User: The target is a DUF4189 domain-containing protein.

Target sequence: MKFAMQTTKLWLASLGLMATATAVRAEPPGVFYSWRATNTDVPQCITQAEEALMAQNLTAIQADATSVAGRSEDITAVFICLDNAVSTPASTTVMIIVAGTDDEQTVAMREALKTSF

Starting binder: MLNIKTYEDDEYVYVKIKLPDGAVIFKPKKGEVDGDEPADDLSKKEAEEFQQLLDDFIDEGNQ

Folding the sequences together gives this model.
Amino acid sequence: MKFAMQTTKLWLASLGLMATATAVRAEPPGVFYSWRATNTDVPQCITQAEEALMAQNLTAIQADATSVAGRSEDITAVFICLDNAVSTPASTTVMIIVAGTDDEQTVAMREALKTSF
Amino acid sequence: MLNIKTYEDDEYVYVKIKLPDGAVIFKPKKGEVDGDEPADDLSKKEAEEFQQLLDDFIDEGNQ
């Protein structure tokens, strides 16, 4: 009952693990969006969008007249406030667009921004 | 500053956002109070350029 010949197994394990250092290939982002009619005007929509981005701890918030964007390390989000309503009368449509490399996290952020708006 | 133009037909509002080499188009559906969509129409290149466009927009304001 000798086991001295089992020492050859250690060669196997070392080689398998070195492959884990592969360069992470650039993954294209998934892009997901949502829209909703609101009873705001465009300036109010912009203010609400800024607050929603902050509530979700997105940073580097930048706005123009119709849009507000912010980001984390993995996700970039933009609100677009459209004066051309998709429904009846005198409403703003807010569109939320999120881009990120992890689809589950990116969709979760879209849902969180919808709730925070 | 994002360059956004809208167009519509009987079914959709088309929200076109200009890229350096083209555009992306999102299609909220008319008559829905709200909606959720994956942007399945975007190619890999378009999705990458769109995220870069947003990052550039953010960086211009925060330099």
């Amino acid at each position: 009952m000798k086991f001295a010949m089992q020492t050859t197994k250690l060669w196997l394990a070392s080689l398998g693990l070195m492959a884990t250092a592969t360069a992470v290939r650039a993954e294209p982002p998934g892009v997901f969006y949502s829209w909703r009619a609101t009873n705001t005007d465009v300036p109010q929509c912009i203010t609400q969008a800024e607050e929603a981005l902050m509530a979700q701890n997105l940073t580097a918030i930048q706005a123009d007249a119709t849009s507000v964007a912010g980001r984390s390390e993995d996700i970039t989000a933009v609100f677009i406030c459209l004066d051309n309503a998709v429904s009846t009368p005198a409403s703003t449509t807010v569109m939320i667009i999120v881009a990120g490399t992890d689809d589950e996290q990116t969709v979760a952020m879209r849902e969180a921004l919808k709730t925070s708006f | 500053m994002l360059n956004i133009k809208t167009y519509e037909d009987d079914e959709y509002v088309y929200v076109k956002i200009k890229l350096p080499d083209g555009a992306v188009i999102f299609k909220p559906k008319k008559g829905e109070v709200d909606g959720d969509e994956p942007a399945d129409d975007l190619s890999k290149k378009e999705a990458e350029e769109f995220q870069q466009l947003l990052d550039d927009f953010i960086d211009e304001g925060n330099q």

Model: Every structure and binding outcome here is a computed prediction, and nothing is measured.

User: What happens to binding in the Gly35→Leu plus Asp55→Tyr variant?

Model: It is predicted to stay put, so the starting design remains the incumbent. Leu35 keeps the backbone pairing with target Trp35 and adds packing against it. Tyr55 rests on target Arg71 but gives up aspartate's salt bridge there and its hydrogen bond to target Thr76. Gains and losses may cancel.

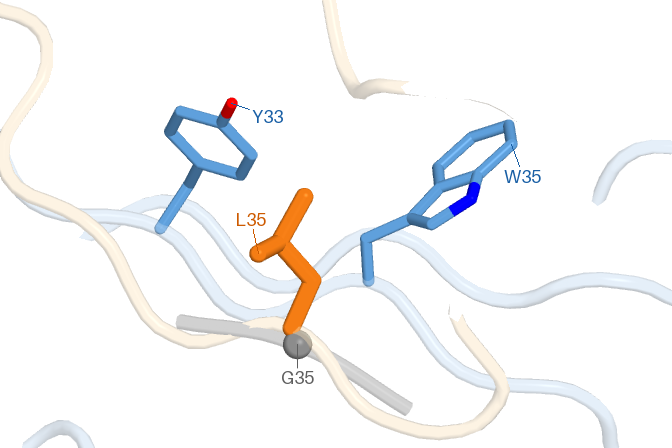
Gly35→Leu is shown with the old residue in gray, the new in orange, and target Tyr33 and Trp35 in blue. Each close-up shows one of several predicted models, with close polar atoms joined by dashes; the text goes by what most predictions agree on, which may be fewer bonds.

User: If Met1→Ile goes into the binder, is the complex more or less stable?

Model: Less stable, by prediction. Met1, in the terminal loop, lies against target Asp64, which isoleucine only grazes. The branched side chain's shorter reach may matter, though this small contact is an uncertain explanation.

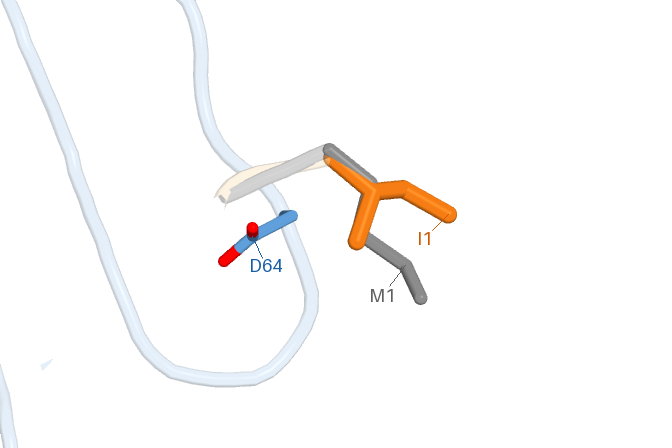
Met1→Ile is shown with target Asp64.

User: Would Val33→Ile make this binder worse or better at binding?

Model: Neither, in the model. Both residues pair with target Ala37 through the loop's backbone, a bond that presumably gains nothing from an extra side-chain carbon. Val33 stays.

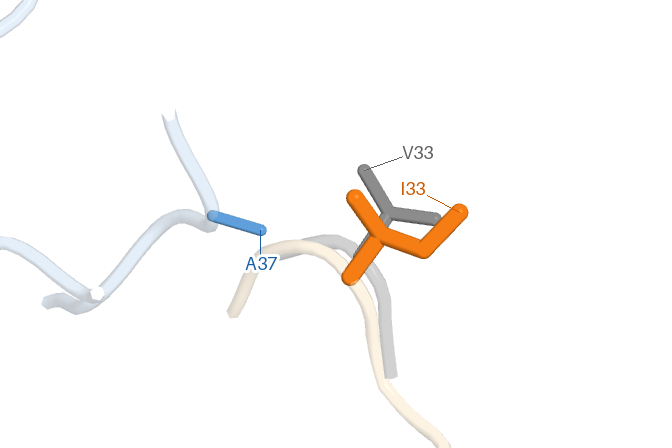
Val33→Ile is shown with target Ala37.

User: Does Pro28→Ile with Asp55→Glu raise, lower or preserve binding?

Model: It raises predicted binding, and both replacements enter the incumbent. Ile28, in the binder's third strand, covers target Trp35 and Met95 as proline does. Glu55, on the helix, keeps the bonds to target Arg71 and Thr76. With the partners unchanged, the contacts do not explain the gain. Isoleucine generally suits strands and glutamate helices, but neither can be credited alone.

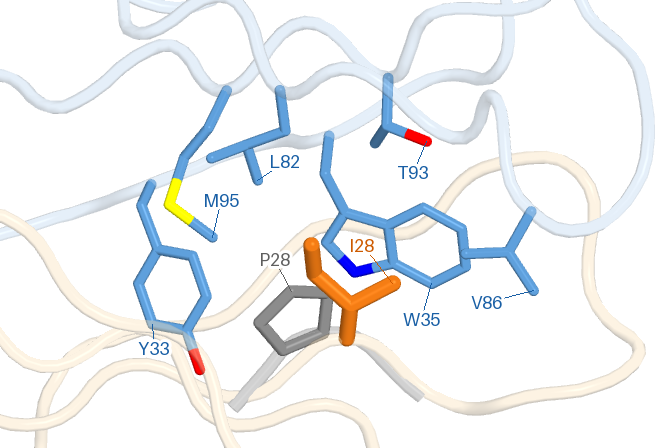
Pro28→Ile is shown among target Tyr33, Trp35, Leu82 and Met95.

User: Before I put Ala47→Trp on the order sheet, does it hurt binding?

Model: Yes, predicted binding suffers. Ala47 on the helix sits against target Pro29. Tryptophan also reaches target Gly30, Val31, Ala99 and Gly100, but binder Glu48 loses target Pro28 and Pro29, and binder Gln51 loses Pro29 too. The bulky ring probably pries this part of the helix off the target's loop.

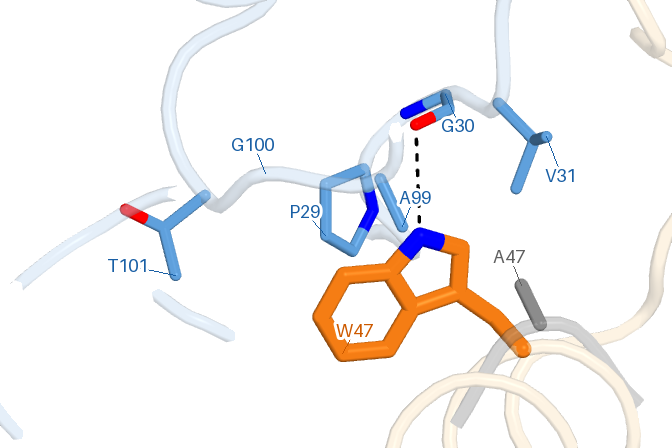
Ala47→Trp is shown with target Pro29, Gly30, Val31, Ala99 and Gly100.

User: Does the Gly35→Trp variant retain less affinity than the incumbent?

Model: Yes, it is expected to retain less. Glycine, in the fourth strand, hydrogen-bonds through its backbone to target Ser34 and Trp35. Tryptophan touches a broad patch including target Val94, Ile96 and Phe117, but those backbone bonds pass to binder Asp36. This suggests that the strand slips out of register to accommodate the ring.

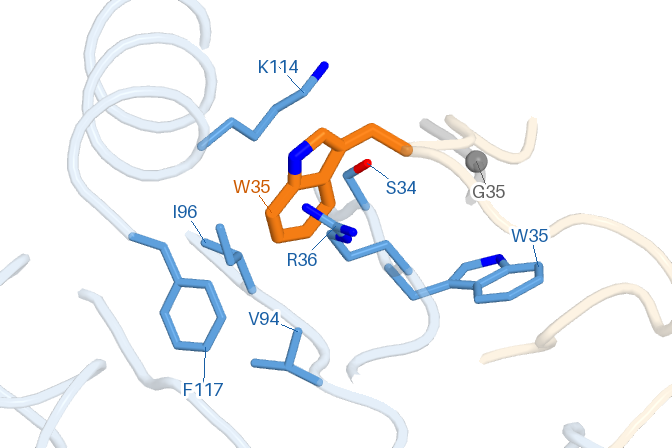
Gly35→Trp is shown with target Ser34, Trp35, Val94, Ile96 and Phe117, the old binder laid onto the new pose.

User: What happens to binding with Glu37→Tyr and Phe50→Met together?

Model: It likely goes down, according to the prediction. Tyr37 keeps the backbone pairing with target Tyr33 and adds contact with target Trp35 and Arg110. On the helix, Met50 retains target Ile97 but loses Val31, and binder Gln51 loses its hydrogen bond to target Thr76. Removing the phenyl ring may be the cost, though this round does not isolate it.

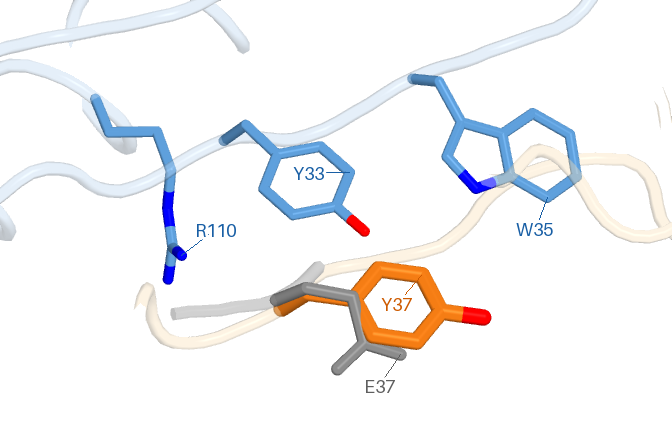
Glu37→Tyr is shown with target Tyr33, Trp35 and Arg110.

User: With Ile58→Tyr, would the complex be more or less stable?

Model: Far less stable, in the model. Ile58 on the helix fits against target Ala60, Ala69, Gly70 and Arg71. Tyrosine reaches target Gln62 and hydrogen-bonds to Arg71 but leaves Ala69 and Gly70, while binder Gln51 and Glu55 lose their hydrogen bonds to target Thr76. The ring seems too large to let the helix seat properly.

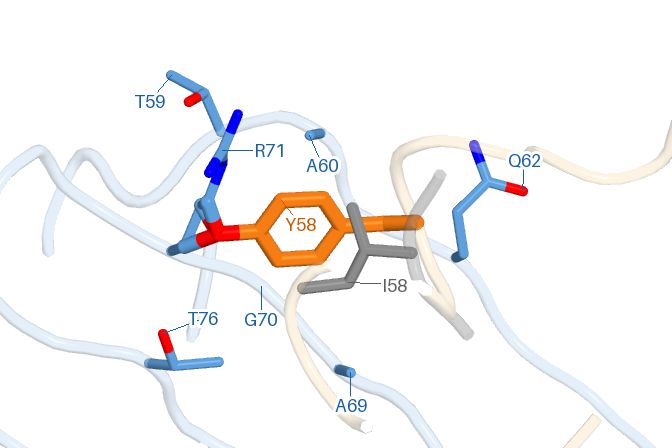
Ile58→Tyr is shown among target Ala60, Gln62, Ala69, Gly70, Arg71 and Thr76.

User: Would Met1→Arg plus Val33→Ser make binding worse or better?

Model: Neither, as predicted, so the incumbent stands. Ser33 keeps the backbone bond to target Ala37. Arg1 has almost no contact with target Asp64, so losing that contact probably does not fully explain the earlier isoleucine result.

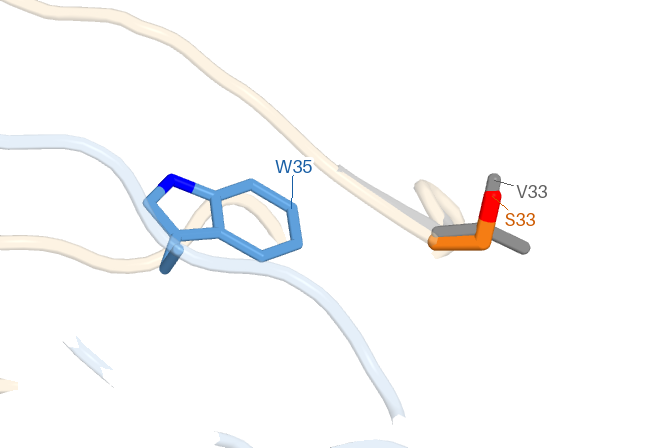
Val33→Ser is shown with target Trp35.

User: Does Phe57→Trp raise, lower or preserve binding?

Model: It raises computed binding and joins the incumbent. Phe57, toward the helix's end, lies on target Gln62, Ala63, Asp64 and Ala69. Tryptophan keeps these, reaches target Ser67 and adds a backbone hydrogen bond to Gln62. The larger ring plausibly covers this surface better, even though binder Phe50 loses touch with target Val31.

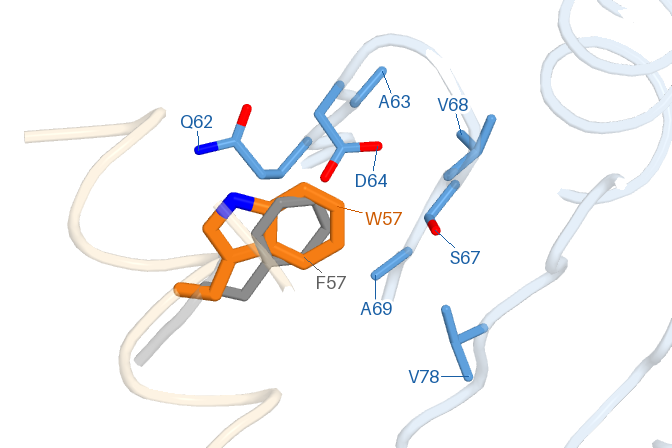
Phe57→Trp is shown among target Gln62, Ala63, Asp64, Ser67 and Ala69.

User: Before I order Ile4→Val with Glu32→Val, does the pair hurt binding?

Model: No, it is predicted to be essentially neutral, and neither is kept. Val4 in the first strand still meets target Ile80. Val32 in the loop still meets target Trp35 and adds a backbone hydrogen bond. New salt bridges to target Arg110 and Lys114 may offset contacts lost at target Ala85, Met95 and Ala99.

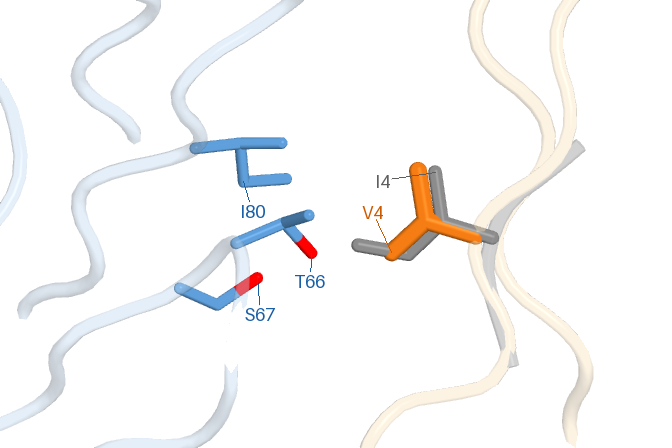
Ile4→Val is shown with target Thr66, Ser67 and Ile80.

User: Does the Val33→Leu plus Phe50→Met variant retain less affinity than the incumbent?

Model: Yes, its predicted affinity is lower. Leu33 preserves the backbone bond to target Ala37, whereas Met50 scarcely reaches target Ile97, where phenylalanine rests. Both rounds containing Met50 fare worse, which points toward a need for the ring without proving it.

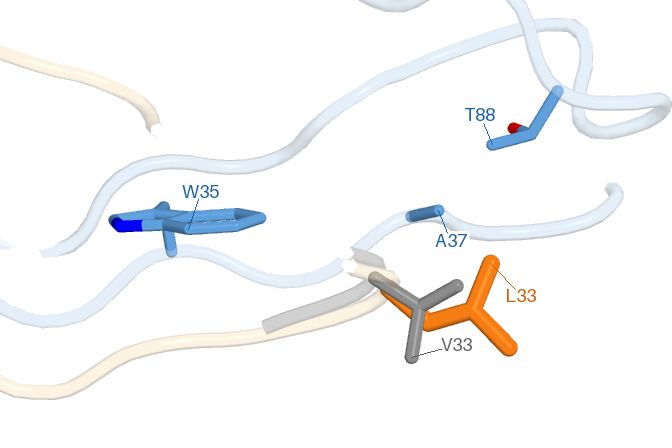
Val33→Leu is shown with target Trp35, Ala37 and Thr88.

User: What happens to binding with Lys29→Met and Glu37→Arg?

Model: It is expected to stay put, leaving the incumbent unchanged. Binder position 29 only brushes target Trp35 with either residue. Arg37 trades a backbone bond to target Arg110 for packing on Trp35 and keeps the pairing with target Tyr33, which may matter more than its charge.

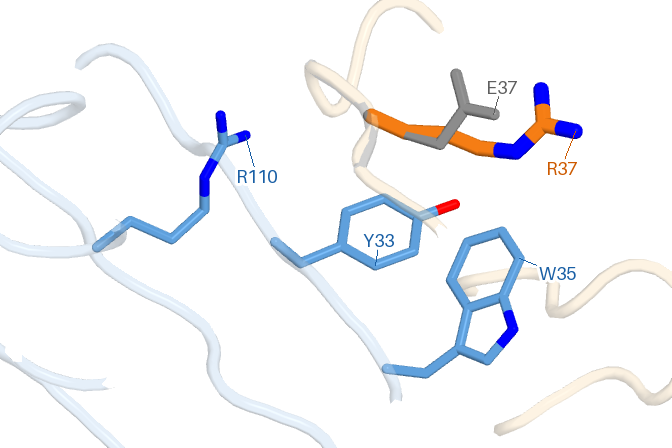
Glu37→Arg is shown with target Tyr33, Trp35 and Arg110.

User: If Glu37→Leu and Glu55→Tyr go in, is the complex more or less stable?

Model: Less stable, by prediction. Leu37 stays paired with target Tyr33, gaining Trp35 and losing Arg110. Tyr55 leans on target Arg71 but forfeits the salt bridge and the hydrogen bond to target Thr76. That loss is a plausible cause, although Tyr55 alongside Leu35 is neutral in the first round, where it replaces aspartate.

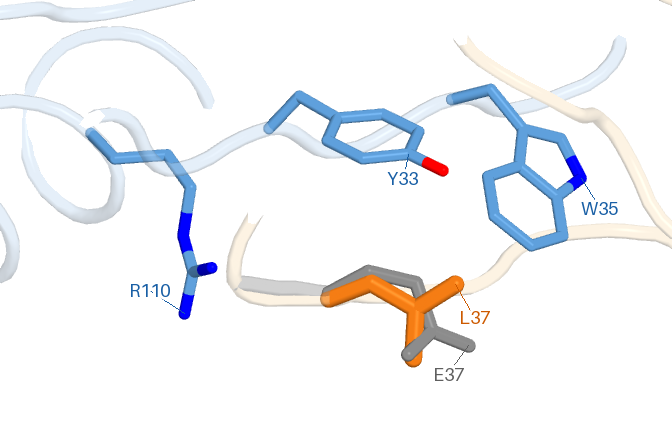
Glu37→Leu is shown with target Tyr33, Trp35 and Arg110.

User: Hypothetically, would Gly35→Met with Glu37→Leu make binding worse or better?

Model: Neither, in the model, and the pair is not adopted. Both keep their backbone pairing, Met35 with target Trp35 and Leu37 with target Tyr33. Methionine also lies against Trp35, apparently fitting without the slip seen with tryptophan. That Leu37 is tolerated here casts more suspicion on Tyr55 in the previous round.

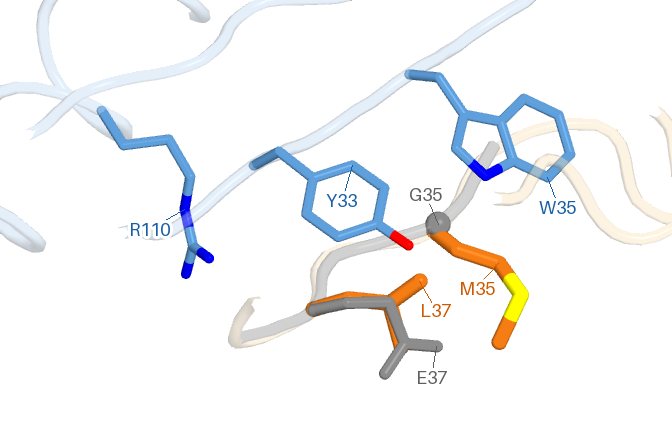
Glu37→Leu and Gly35→Met are shown with target Tyr33, Trp35 and Arg110.

User: Does Leu54→Met raise, lower or preserve binding?

Model: It lowers predicted binding. Either side chain extends from the helix to target Thr76 and Val78, so the contacts leave this unexplained. Leucine's branched, less flexible shape may fit more snugly.

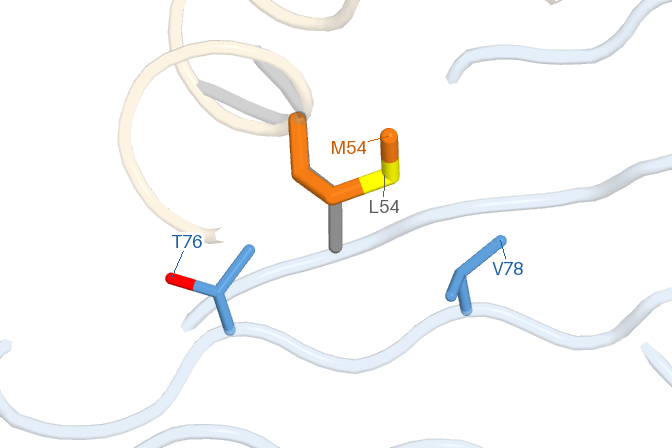
Leu54→Met is shown with target Thr76 and Val78.

User: Before Ala47→Phe goes on the order sheet, does it hurt binding?

Model: Yes, predicted binding suffers badly. Phenylalanine reaches beyond target Pro29 to Gly30, Val31 and Ala99, yet binder Glu48 and Gln51 lose their hold on the target's proline loop. As with tryptophan, a large ring appears to displace its neighbors.

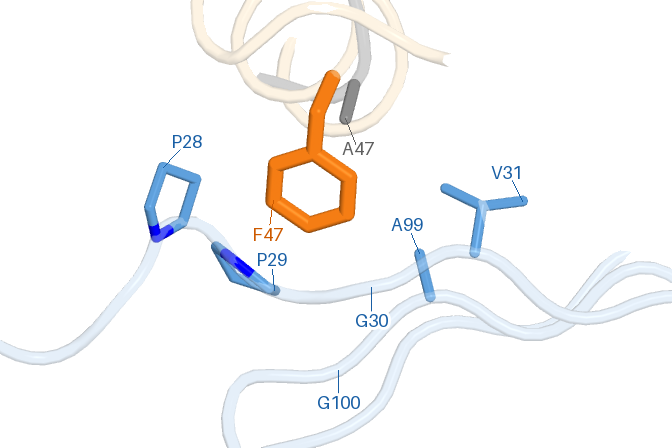
Ala47→Phe is shown with target Pro28, Pro29, Gly30, Val31 and Ala99.

User: Does the Glu55→Lys plus Ile58→Asn variant retain less affinity than the incumbent?

Model: Yes, it is predicted to retain far less. Lys55 replaces the salt bridge to target Arg71 with a like charge and hardly contacts that residue or target Thr76. Asn58 hydrogen-bonds to the backbones of target Ala60 and Ala69 but loses isoleucine's packing on Ala69 and Gly70. Either replacement, or both, could be responsible.

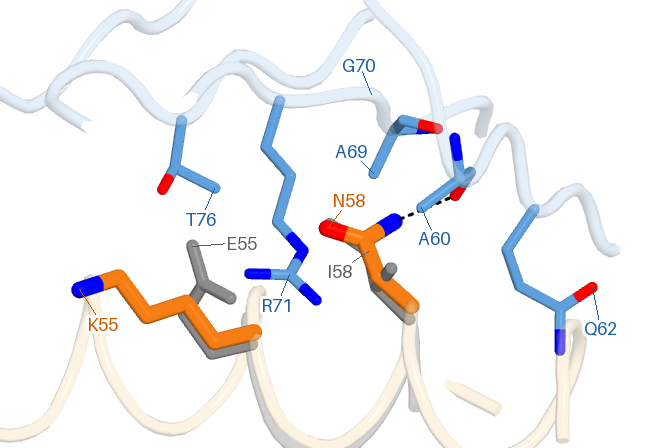
Ile58→Asn and Glu55→Lys are shown with target Ala60, Ala69, Gly70, Arg71 and Thr76.

User: Which design is best overall?

Model: The incumbent carrying Pro28→Ile, Asp55→Glu and Phe57→Trp, which is predicted to bind far better than the start.

Its sequence: MLNIKTYEDDEYVYVKIKLPDGAVIFKIKKGEVDGDEPADDLSKKEAEEFQQLLEDWIDEGNQ

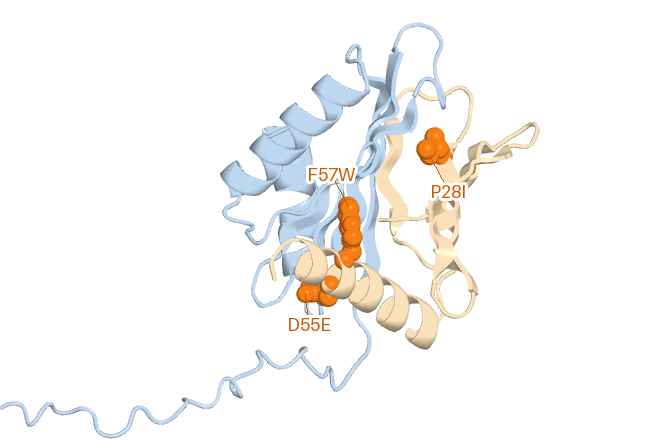
The final complex is shown with the target in pale blue, the binder in pale orange and the changed side chains as orange spheres.

User: What does this target want from a binder?

Model: The predictions favor a paired strand and a closely seated helix. Binder positions 33, 35, 37 and 39 bond backbone to backbone with target Ala37, Trp35, Tyr33 and Val31. Side chains at 33 and 37 seem fairly free to vary, and 35 accepts glycine or, in the pairs tried, leucine or methionine. Nearby, binder Phe26, never varied, and Ile28 cover hydrophobic surface around target Met95.

On the helix, the favored residues are a small alanine at 47 against target Pro29, probably an aromatic ring at 50 on target Ile97, and leucine at 54 on target Thr76 and Val78. Further along, they are an acidic glutamate at 55 for target Arg71 and Thr76, a broad tryptophan at 57 across target Gln62 to Ala69, and a compact, nonpolar isoleucine at 58 over target Ala69 and Gly70.

The predictions argue against large rings at binder positions 47 and 58, tryptophan at 35, methionine at 54 and isoleucine at 1. From paired replacements, they also disfavor methionine at 50, asparagine at 58 and removing the glutamate at 55. Added bulk appears to pay only where the strand pairing and the helix's main contacts survive it.